# Fitting an antibody to the strands and loops of a Secundilactobacillus protein

The site on this extracellular protein from Secundilactobacillus posed a problem of mixed chemistry. Its strands offered methionines, aromatic rings and backbone groups available for hydrogen bonding, while the neighbouring loops set acidic and basic residues among hydrophobic ones. A binder had to cover the greasy parts without stranding the polar ones.

Target sequence: MNKCVTGLLATSALLGTLTLMPTHVSAATWHNGTPVTLRGKYKGRPLGKERNYSRIYIRQDSAPFYNFWSPMYHGKRSLTGSAMLGIAMDASYKKIGTHTYEINGMDKMDDVNQTMRVYKRGSKIKYTWTHSFKHRAWEYKY

Starting antibody Fv: VH: EVQLVESGGGLVQPGGSLRLSCAASGFTLMFYEIHWVRQAPGKGLEWVAYISLLIESTSYADSVKGRFTISADTSKNTAYLQMNSLRAEDTAVYYCARLNSKGTLKMDYWGQGTLVTVSS VL: DIQMTQSPSSLSASVGDRVTITCRASQSVRNYLAWYQQKPGKAPKLLIYSASSLQSGVPSRFSGSRSGTDFTLTISSLQPEDFATYYCQQSYLIPWTFGQGTKVEIK

Here is the predicted structure of the unmutated complex.
Amino acid sequence: MNKCVTGLLATSALLGTLTLMPTHVSAATWHNGTPVTLRGKYKGRPLGKERNYSRIYIRQDSAPFYNFWSPMYHGKRSLTGSAMLGIAMDASYKKIGTHTYEINGMDKMDDVNQTMRVYKRGSKIKYTWTHSFKHRAWEYKY
Amino acid sequence: EVQLVESGGGLVQPGGSLRLSCAASGFTLMFYEIHWVRQAPGKGLEWVAYISLLIESTSYADSVKGRFTISADTSKNTAYLQMNSLRAEDTAVYYCARLNSKGTLKMDYWGQGTLVTVSS
Amino acid sequence: DIQMTQSPSSLSASVGDRVTITCRASQSVRNYLAWYQQKPGKAPKLLIYSASSLQSGVPSRFSGSRSGTDFTLTISSLQPEDFATYYCQQSYLIPWTFGQGTKVEIK
């Protein structure tokens, strides 16, 4: 994983040195694991005729996410099916706003690095793989 | 190399118990599902149970529900099938198979199987 | 539970023949349908997944197709190593279910 240069510049004018508050070029702005406040199991509401819903599991070091479905059959709810959509393994995170986080991790099953953006409101979240939460549904902690 | 090895089969009387093991190598058990599929002598394949540690989920075929318990130990990279209250109709070769649940839902690797015989 | 009905139960064929095996699901399984080959005393081997995708290392003479709830496995030119029993299996809804199998025998 290439580390990005990020940092909070906390300035103080120190006499006798050019030292500002240390800005850790890339490693200091990313923390190991996932944010404790985000950890948990979340699910969306079922939508459409197949009753698709997402689940995301924010764990200490990973964040797998799934599509689930539970279609009706002869007016009765059938059993469920699911498929994993992706996973962030060996996660790291940073806070990018008051309620907004980025979780970075490797999907070692497809050998793809990816960053998920998460917005938290109480016990519910939105997550996205882009810079926008447009068209993203709420996921409810359970 | 991805490999699955079942063990723990044998002859047991009706009402008895056995514990099967599915030792995995070449992949991390935590990130895949393990499915048990059985085949009675001269018969077809029957799905039995699965476990996913990622979503903390198990499910069982109705024919074994309440009698069989699937579990896993990530430190040993091994899944288990505890079989209680065994019946003659449980006689079968038991296979474990790895499921890649990412998009394709395929059981791409299977063990060699272990025979369970339930007979008086 | 989703019932998977295979046809025929068995067939006899010669090397070089085109072989077609069908599988019908009792309800939609979308493309969550796999085909397996099994030889006596061996574990099943995955041939086709997602109805029509060829598994890595499987010869291109094997192909799969879907029309609604009807699925077909085709062997374009049967080889000596293809004499085996073939199973379809749905992975759309738990519990997963297999067809009863089709035994392909040498004529």

Every structure and outcome here came from a prediction model, so the effects on binding are informed guesses rather than measurements. H: and L: mark heavy- and light-chain residues, numbered sequentially along each chain, and residues without a prefix belong to the target. Each mutant was built on, and compared with, the baseline, meaning the best design up to that point.

## The backbone pairings of CDR-H3 and CDR-L3

The first mutant put tryptophan in place of H:Gly103 and asparagine in place of L:Leu93, and its predicted engagement of the target fell. The tryptophan kept the glycine's backbone hydrogen bond with Met84 and added packing on Leu85. The leucine had lain against Pro71, Leu79 and Thr80; asparagine gave up Pro71 and hydrogen-bonded to Trp69 and the backbone of Gly81.

Those new bonds may not have repaid the cost of stripping water from an amide, or the tryptophan may have strained a loop that suited glycine. With both swaps made together, neither could be singled out, and neither was kept.

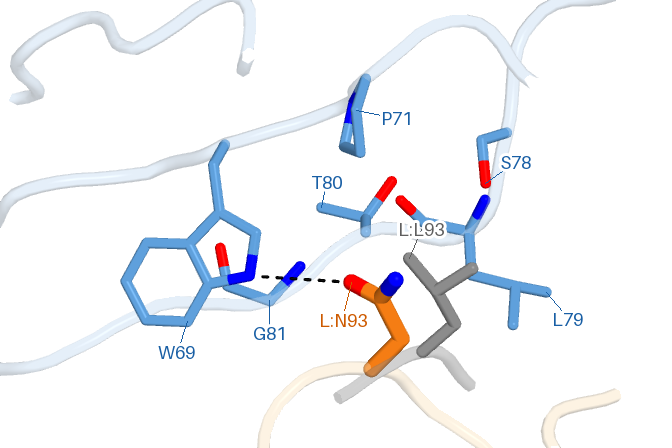
Asparagine in place of L:Leu93 near Trp69, Pro71, Leu79, Thr80 and Gly81, with the old side chain gray, the new one orange and target residues blue. Throughout, dashed lines are the polar contacts of just the one model drawn; some don't hold up in repeat predictions, and the text doesn't count them.

## The patch around Met89 and Met109

With isoleucine in place of H:Phe31, the model suggested higher affinity than before. In this CDR-H1 position, phenylalanine had rested on Ile87 and Met89. Isoleucine held on to Met89 but exchanged Ile87 for Lys108, whose long hydrocarbon stem can serve as a packing surface. A compact aliphatic group probably settled here more easily than a rigid ring. This mutant became the baseline.

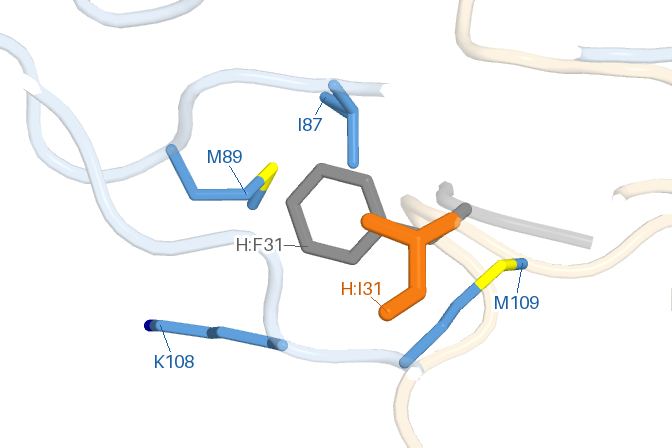
Isoleucine in place of H:Phe31, shown with Ile87, Met89, Lys108 and Met109.

A mutant with lysine in place of H:Met30 and arginine in place of H:Asn100 was predicted to bind more favorably than the baseline. Neither residue at H:30 made a lasting contact. At H:100, however, an asparagine that only grazed Met109 gave way to an arginine that formed a salt bridge with Asp110. Nearby, H:Lys102, already paired with Asp107 and Asp110, gained packing on Asp107, while H:Glu56 lost its salt bridge with Lys41.

Extra positive charge beside an acidic loop was the likeliest explanation, although the arginine was never tested alone. Both swaps were carried forward.

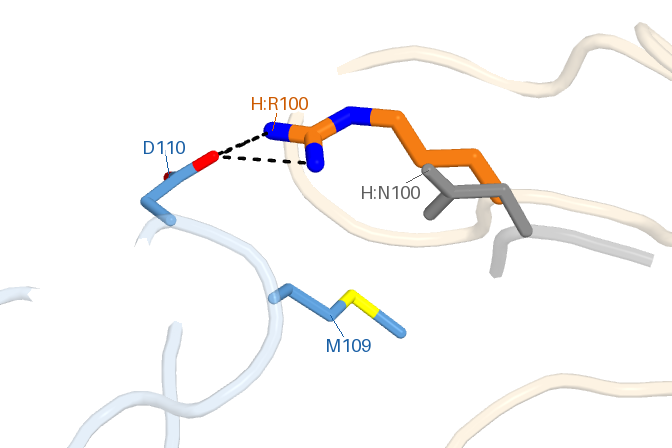
Arginine in place of H:Asn100, shown with Met109 and Asp110.

## Around Glu50, Met89 and Met84

Histidine in place of L:Arg30 left predicted engagement comparable to the baseline. The arginine, in CDR-L1, had packed against Glu50 and formed a salt bridge with it; histidine kept the packing and offered a hydrogen bond instead. The ion pair seemed to be worth little, as is common where water competes for both charges. Arginine stayed.

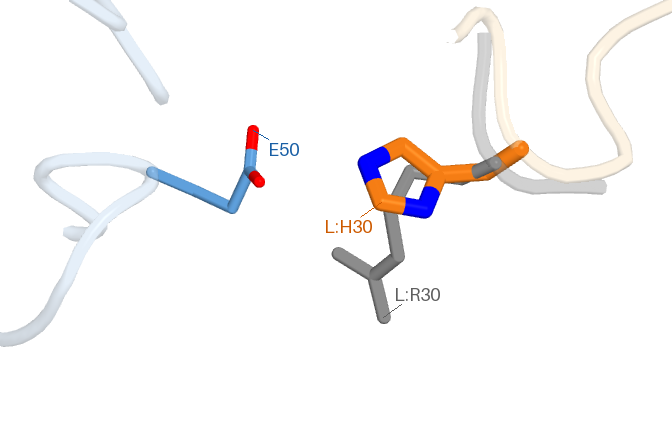
Histidine in place of L:Arg30, beside Glu50.

The model suggested that leucine in place of H:Ile31 left affinity about where it was. In the baseline, isoleucine lay against Met89, Lys108 and Met109, whereas leucine reached only Met89. Meanwhile H:Arg100 picked up packing on Met109 and a hydrogen bond to its backbone, and H:Lys102 stopped packing on Asp107. These shifts may have balanced out, and either aliphatic shape appeared acceptable. Isoleucine was retained.

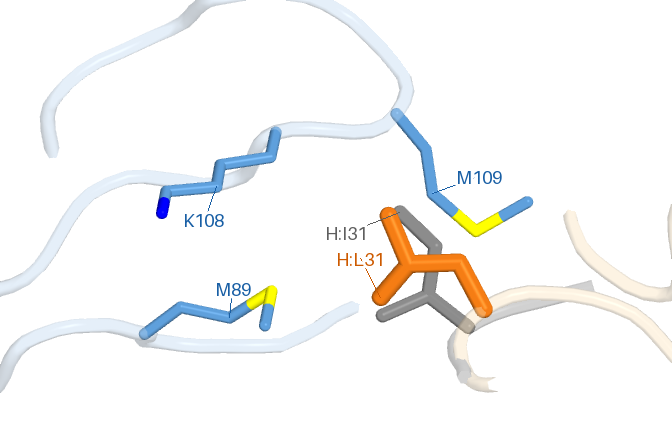
Leucine in place of H:Ile31, shown with Met89, Lys108 and Met109.

Leucine in place of H:Ser101, together with valine in place of L:Leu93, gave a mutant computed to bind less favorably. Valine preserved the packing on Pro71, Leu79 and Thr80. The new heavy-chain leucine packed on Met84 and Met109, but the backbone hydrogen bonds from both H:101 and H:Gly103 to Met84 disappeared. H:Lys102 slid from Met84 toward Gly86, and H:Ile31 lost Lys108.

New contacts from L:Asp1 to Tyr73 and Arg77 did not make up the difference. The bulkier residue had plausibly pushed CDR-H3 off the target strand, though a cost from valine could not be excluded. Both swaps were dropped.

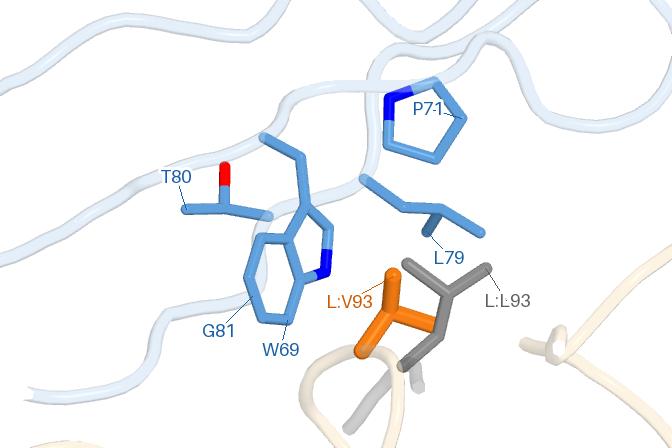
Valine in place of L:Leu93, shown with Trp69, Pro71, Leu79, Thr80 and Gly81.

Asparagine in place of L:Arg30 made little difference to predicted engagement. It hydrogen-bonded to Glu50 with neither the arginine's salt bridge nor its packing. Taken with the histidine mutant, this suggested that Glu50 did not need a positively charged partner. The baseline stood.

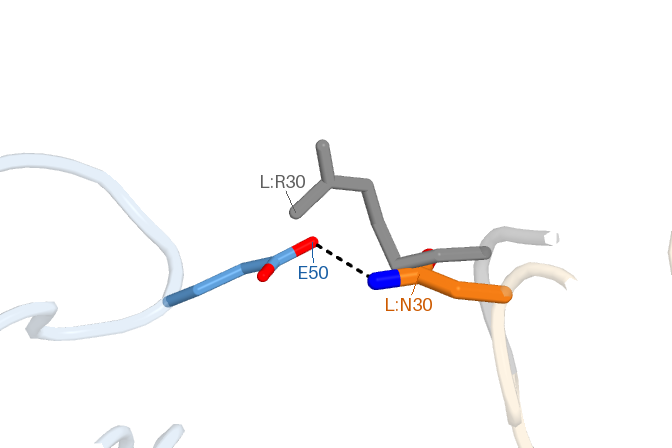
Asparagine in place of L:Arg30, beside Glu50.

## The aspartate loop and the Tyr57–Tyr66 surface

For serine in place of H:Lys102, the model gave lower affinity than before. Lysine had packed on Met84, Leu85 and Met109 and reached both Asp107 and Asp110 with its charge. Serine merely brushed Met84, Met109 and Asp110, and a new hydrogen bond from H:Arg100 to the Met109 backbone did not compensate.

This single swap showed that the lysine mattered to the prediction, probably because it matched a hydrophobic approach with its stem and an acidic destination with its tip. The lysine was kept.

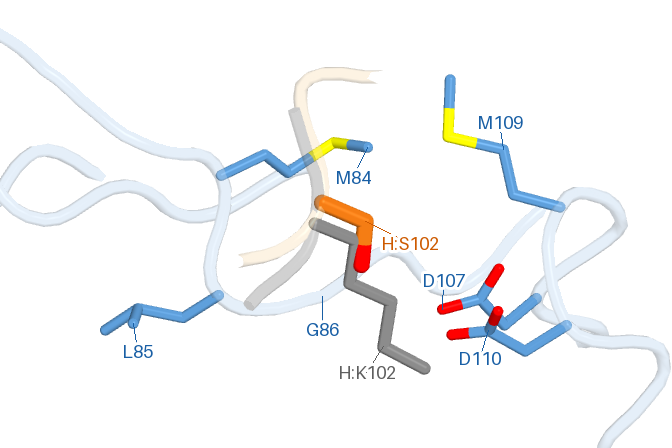
Serine in place of H:Lys102, shown with Met84, Leu85, Asp107, Met109 and Asp110.

With asparagine in place of both H:Ile55 and L:Ile94, the simulated complex was about as favorable as the baseline. In CDR-H2, H:Asn55 still packed on Tyr57 and Tyr66 and added a backbone hydrogen bond to Tyr57, while H:Glu56 recovered its salt bridge with Lys41. L:94 kept its backbone pairing with Thr80, an interaction that needs no particular side chain. Neither position seemed to demand a hydrophobic residue, but the swaps brought no gain and were set aside.

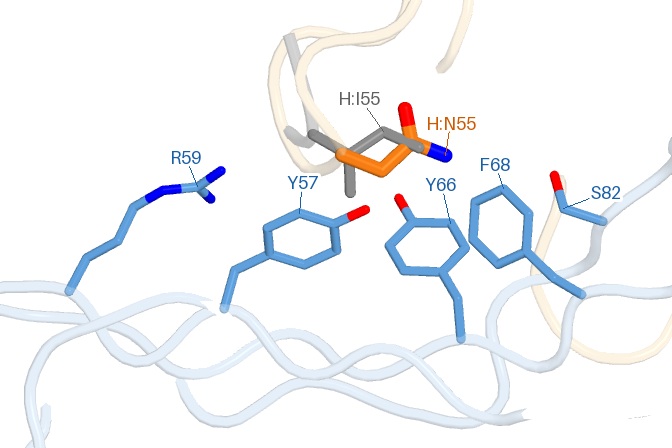
Asparagine in place of H:Ile55, shown with Tyr57, Arg59, Tyr66 and Phe68.

Aspartate in place of H:Lys102, combined with phenylalanine in place of L:Tyr92, sharply reduced predicted engagement. The lysine's packing and salt bridges vanished, and a negative charge now sat close to Asp110. Phenylalanine kept the backbone hydrogen bond to Trp69 and the packing on Trp69 and Pro71 but, lacking a hydroxyl, lost the hydrogen bond to Glu50.

The backbone pairings of H:Gly103 with Met84 and L:Ile94 with Thr80 also broke, and scattered gains at Lys41, Asn52 and Tyr66 did not offset the damage. Given the serine result, losing the lysine and adding repulsion was the probable main cause, though the hydroxyl's share remained unknown. The mutant was discarded.

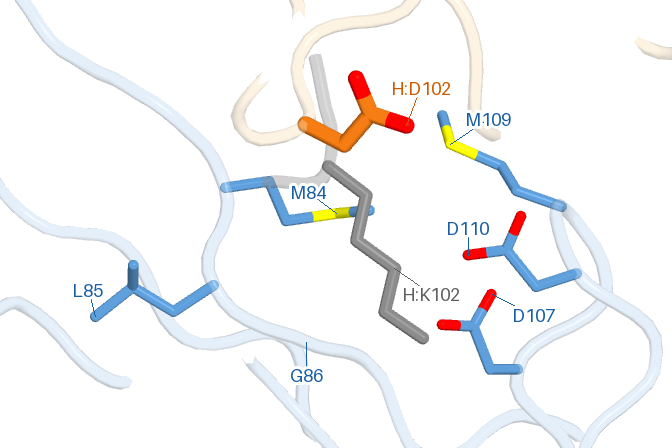
Aspartate in place of H:Lys102, shown with Met84, Leu85, Asp107, Met109 and Asp110.

## The surfaces under CDR-H1 and CDR-H2

The model suggested that arginine in place of H:Tyr32, with aspartate in place of H:Leu54, left affinity far lower. Arginine packed on Met109 as tyrosine had. At H:54, the backbone hydrogen bond to Arg59 and the packing on Pro64 survived, but aspartate abandoned Ile87 to pack against and hydrogen-bond with Tyr66. H:Leu105 also gained packing on Trp69.

Such modest contact changes did not readily explain so large a fall. Both swaps put charge against hydrophobic surface, which may have been costly, but their effects could not be separated. Neither was kept.

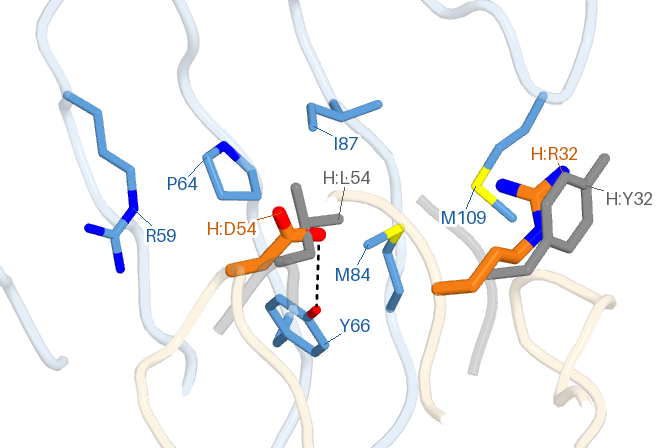
Aspartate in place of H:Leu54 and arginine in place of H:Tyr32, shown with Arg59, Pro64, Tyr66, Met84, Ile87 and Met109.

Alanine in place of H:Ile55 was computed to bind about as favorably as the baseline. Despite its size, it still packed on Tyr57 and Tyr66, and it added backbone hydrogen bonds to both. H:Glu56 again paired with Lys41, and H:Arg100 packed on Met109. As with asparagine, backbone bonding may have made up for the missing hydrophobic bulk. The baseline was unchanged.

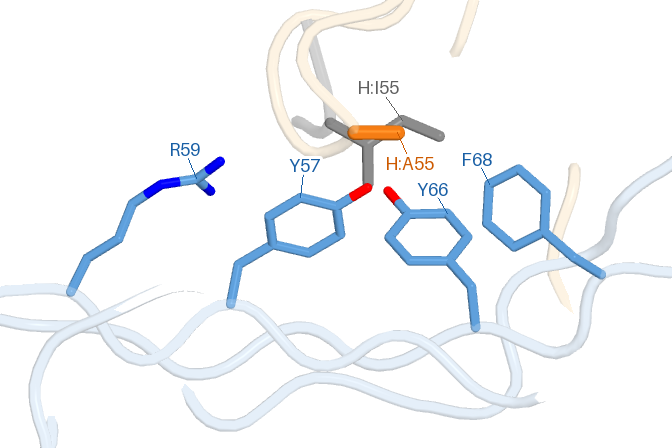
Alanine in place of H:Ile55, shown with Tyr57, Arg59, Tyr66 and Phe68.

Aspartate in place of H:Ile31 greatly weakened predicted engagement. Where isoleucine had nestled against Met89, Lys108 and Met109, the model could no longer place the binder with confidence, so no new contacts could be trusted. Since phenylalanine, isoleucine and leucine had all been accommodated, the likely trouble was a carboxylate forced against methionines, even with a lysine nearby. The swap was rejected.

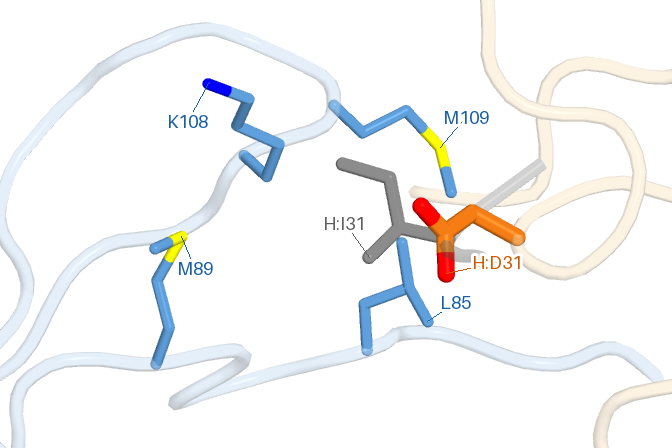
Aspartate in place of H:Ile31, shown with Leu85, Met89, Lys108 and Met109.

## The base of CDR-L3

With tyrosine in place of L:Trp96, the model suggested higher affinity than before. Neither ring touched the target consistently. The changes appeared in CDR-H3, where H:Arg100 gained packing on Met109 and H:Leu105 on Trp69, while H:Lys102 lost its packing on Asp107.

This part of CDR-L3 usually lies against the heavy chain, so a smaller ring may have let CDR-H3 settle differently. Similar contacts had appeared in mutants that did not improve, however, so the cause remained uncertain. The swap was kept.

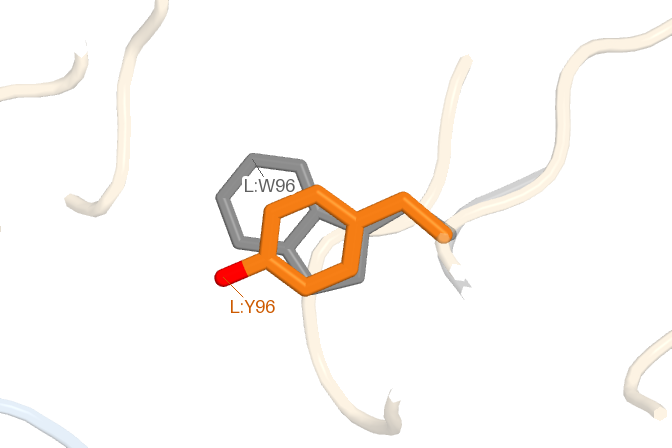
Tyrosine in place of L:Trp96, with no target residue close enough to be drawn.

## What the site asked of a binder

That mutant was the best overall, carrying H:Lys30, H:Ile31, H:Arg100 and L:Tyr96. It was predicted to bind far better than the starting antibody, with a confidently modelled interface.

Final design: VH: EVQLVESGGGLVQPGGSLRLSCAASGFTLKIYEIHWVRQAPGKGLEWVAYISLLIESTSYADSVKGRFTISADTSKNTAYLQMNSLRAEDTAVYYCARLRSKGTLKMDYWGQGTLVTVSS VL: DIQMTQSPSSLSASVGDRVTITCRASQSVRNYLAWYQQKPGKAPKLLIYSASSLQSGVPSRFSGSRSGTDFTLTISSLQPEDFATYYCQQSYLIPYTFGQGTKVEIK

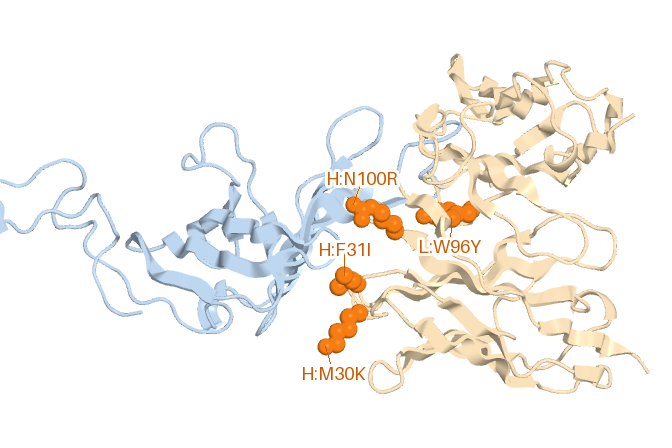
The final complex, with the target pale blue, the binder pale orange and side chains that differ from the start as orange spheres.

The predictions favored a CDR-H3 that paired its backbone with Met84 through small residues, H:Ser101 and H:Gly103, and presented long cationic side chains to the aspartate loop. H:Lys102 had the clearest support, with H:Arg100 a probable contributor. They also favored an aliphatic residue at H:31 against Met89, and tyrosine over tryptophan at L:96.

The best design kept H:Tyr32 on Met109, H:Leu54 on Pro64 and Ile87, L:Tyr92 on Trp69 and L:Leu93 on Pro71 and Leu79, although these were only ever changed in combination. L:30, H:55 and L:94 tolerated the alternatives tried. The predictions argued against an acidic residue at H:31 and against losing the lysine at H:102. More tentatively, they disfavored charge at H:32 or H:54 and extra bulk where CDR-H3 met the Met84 strand.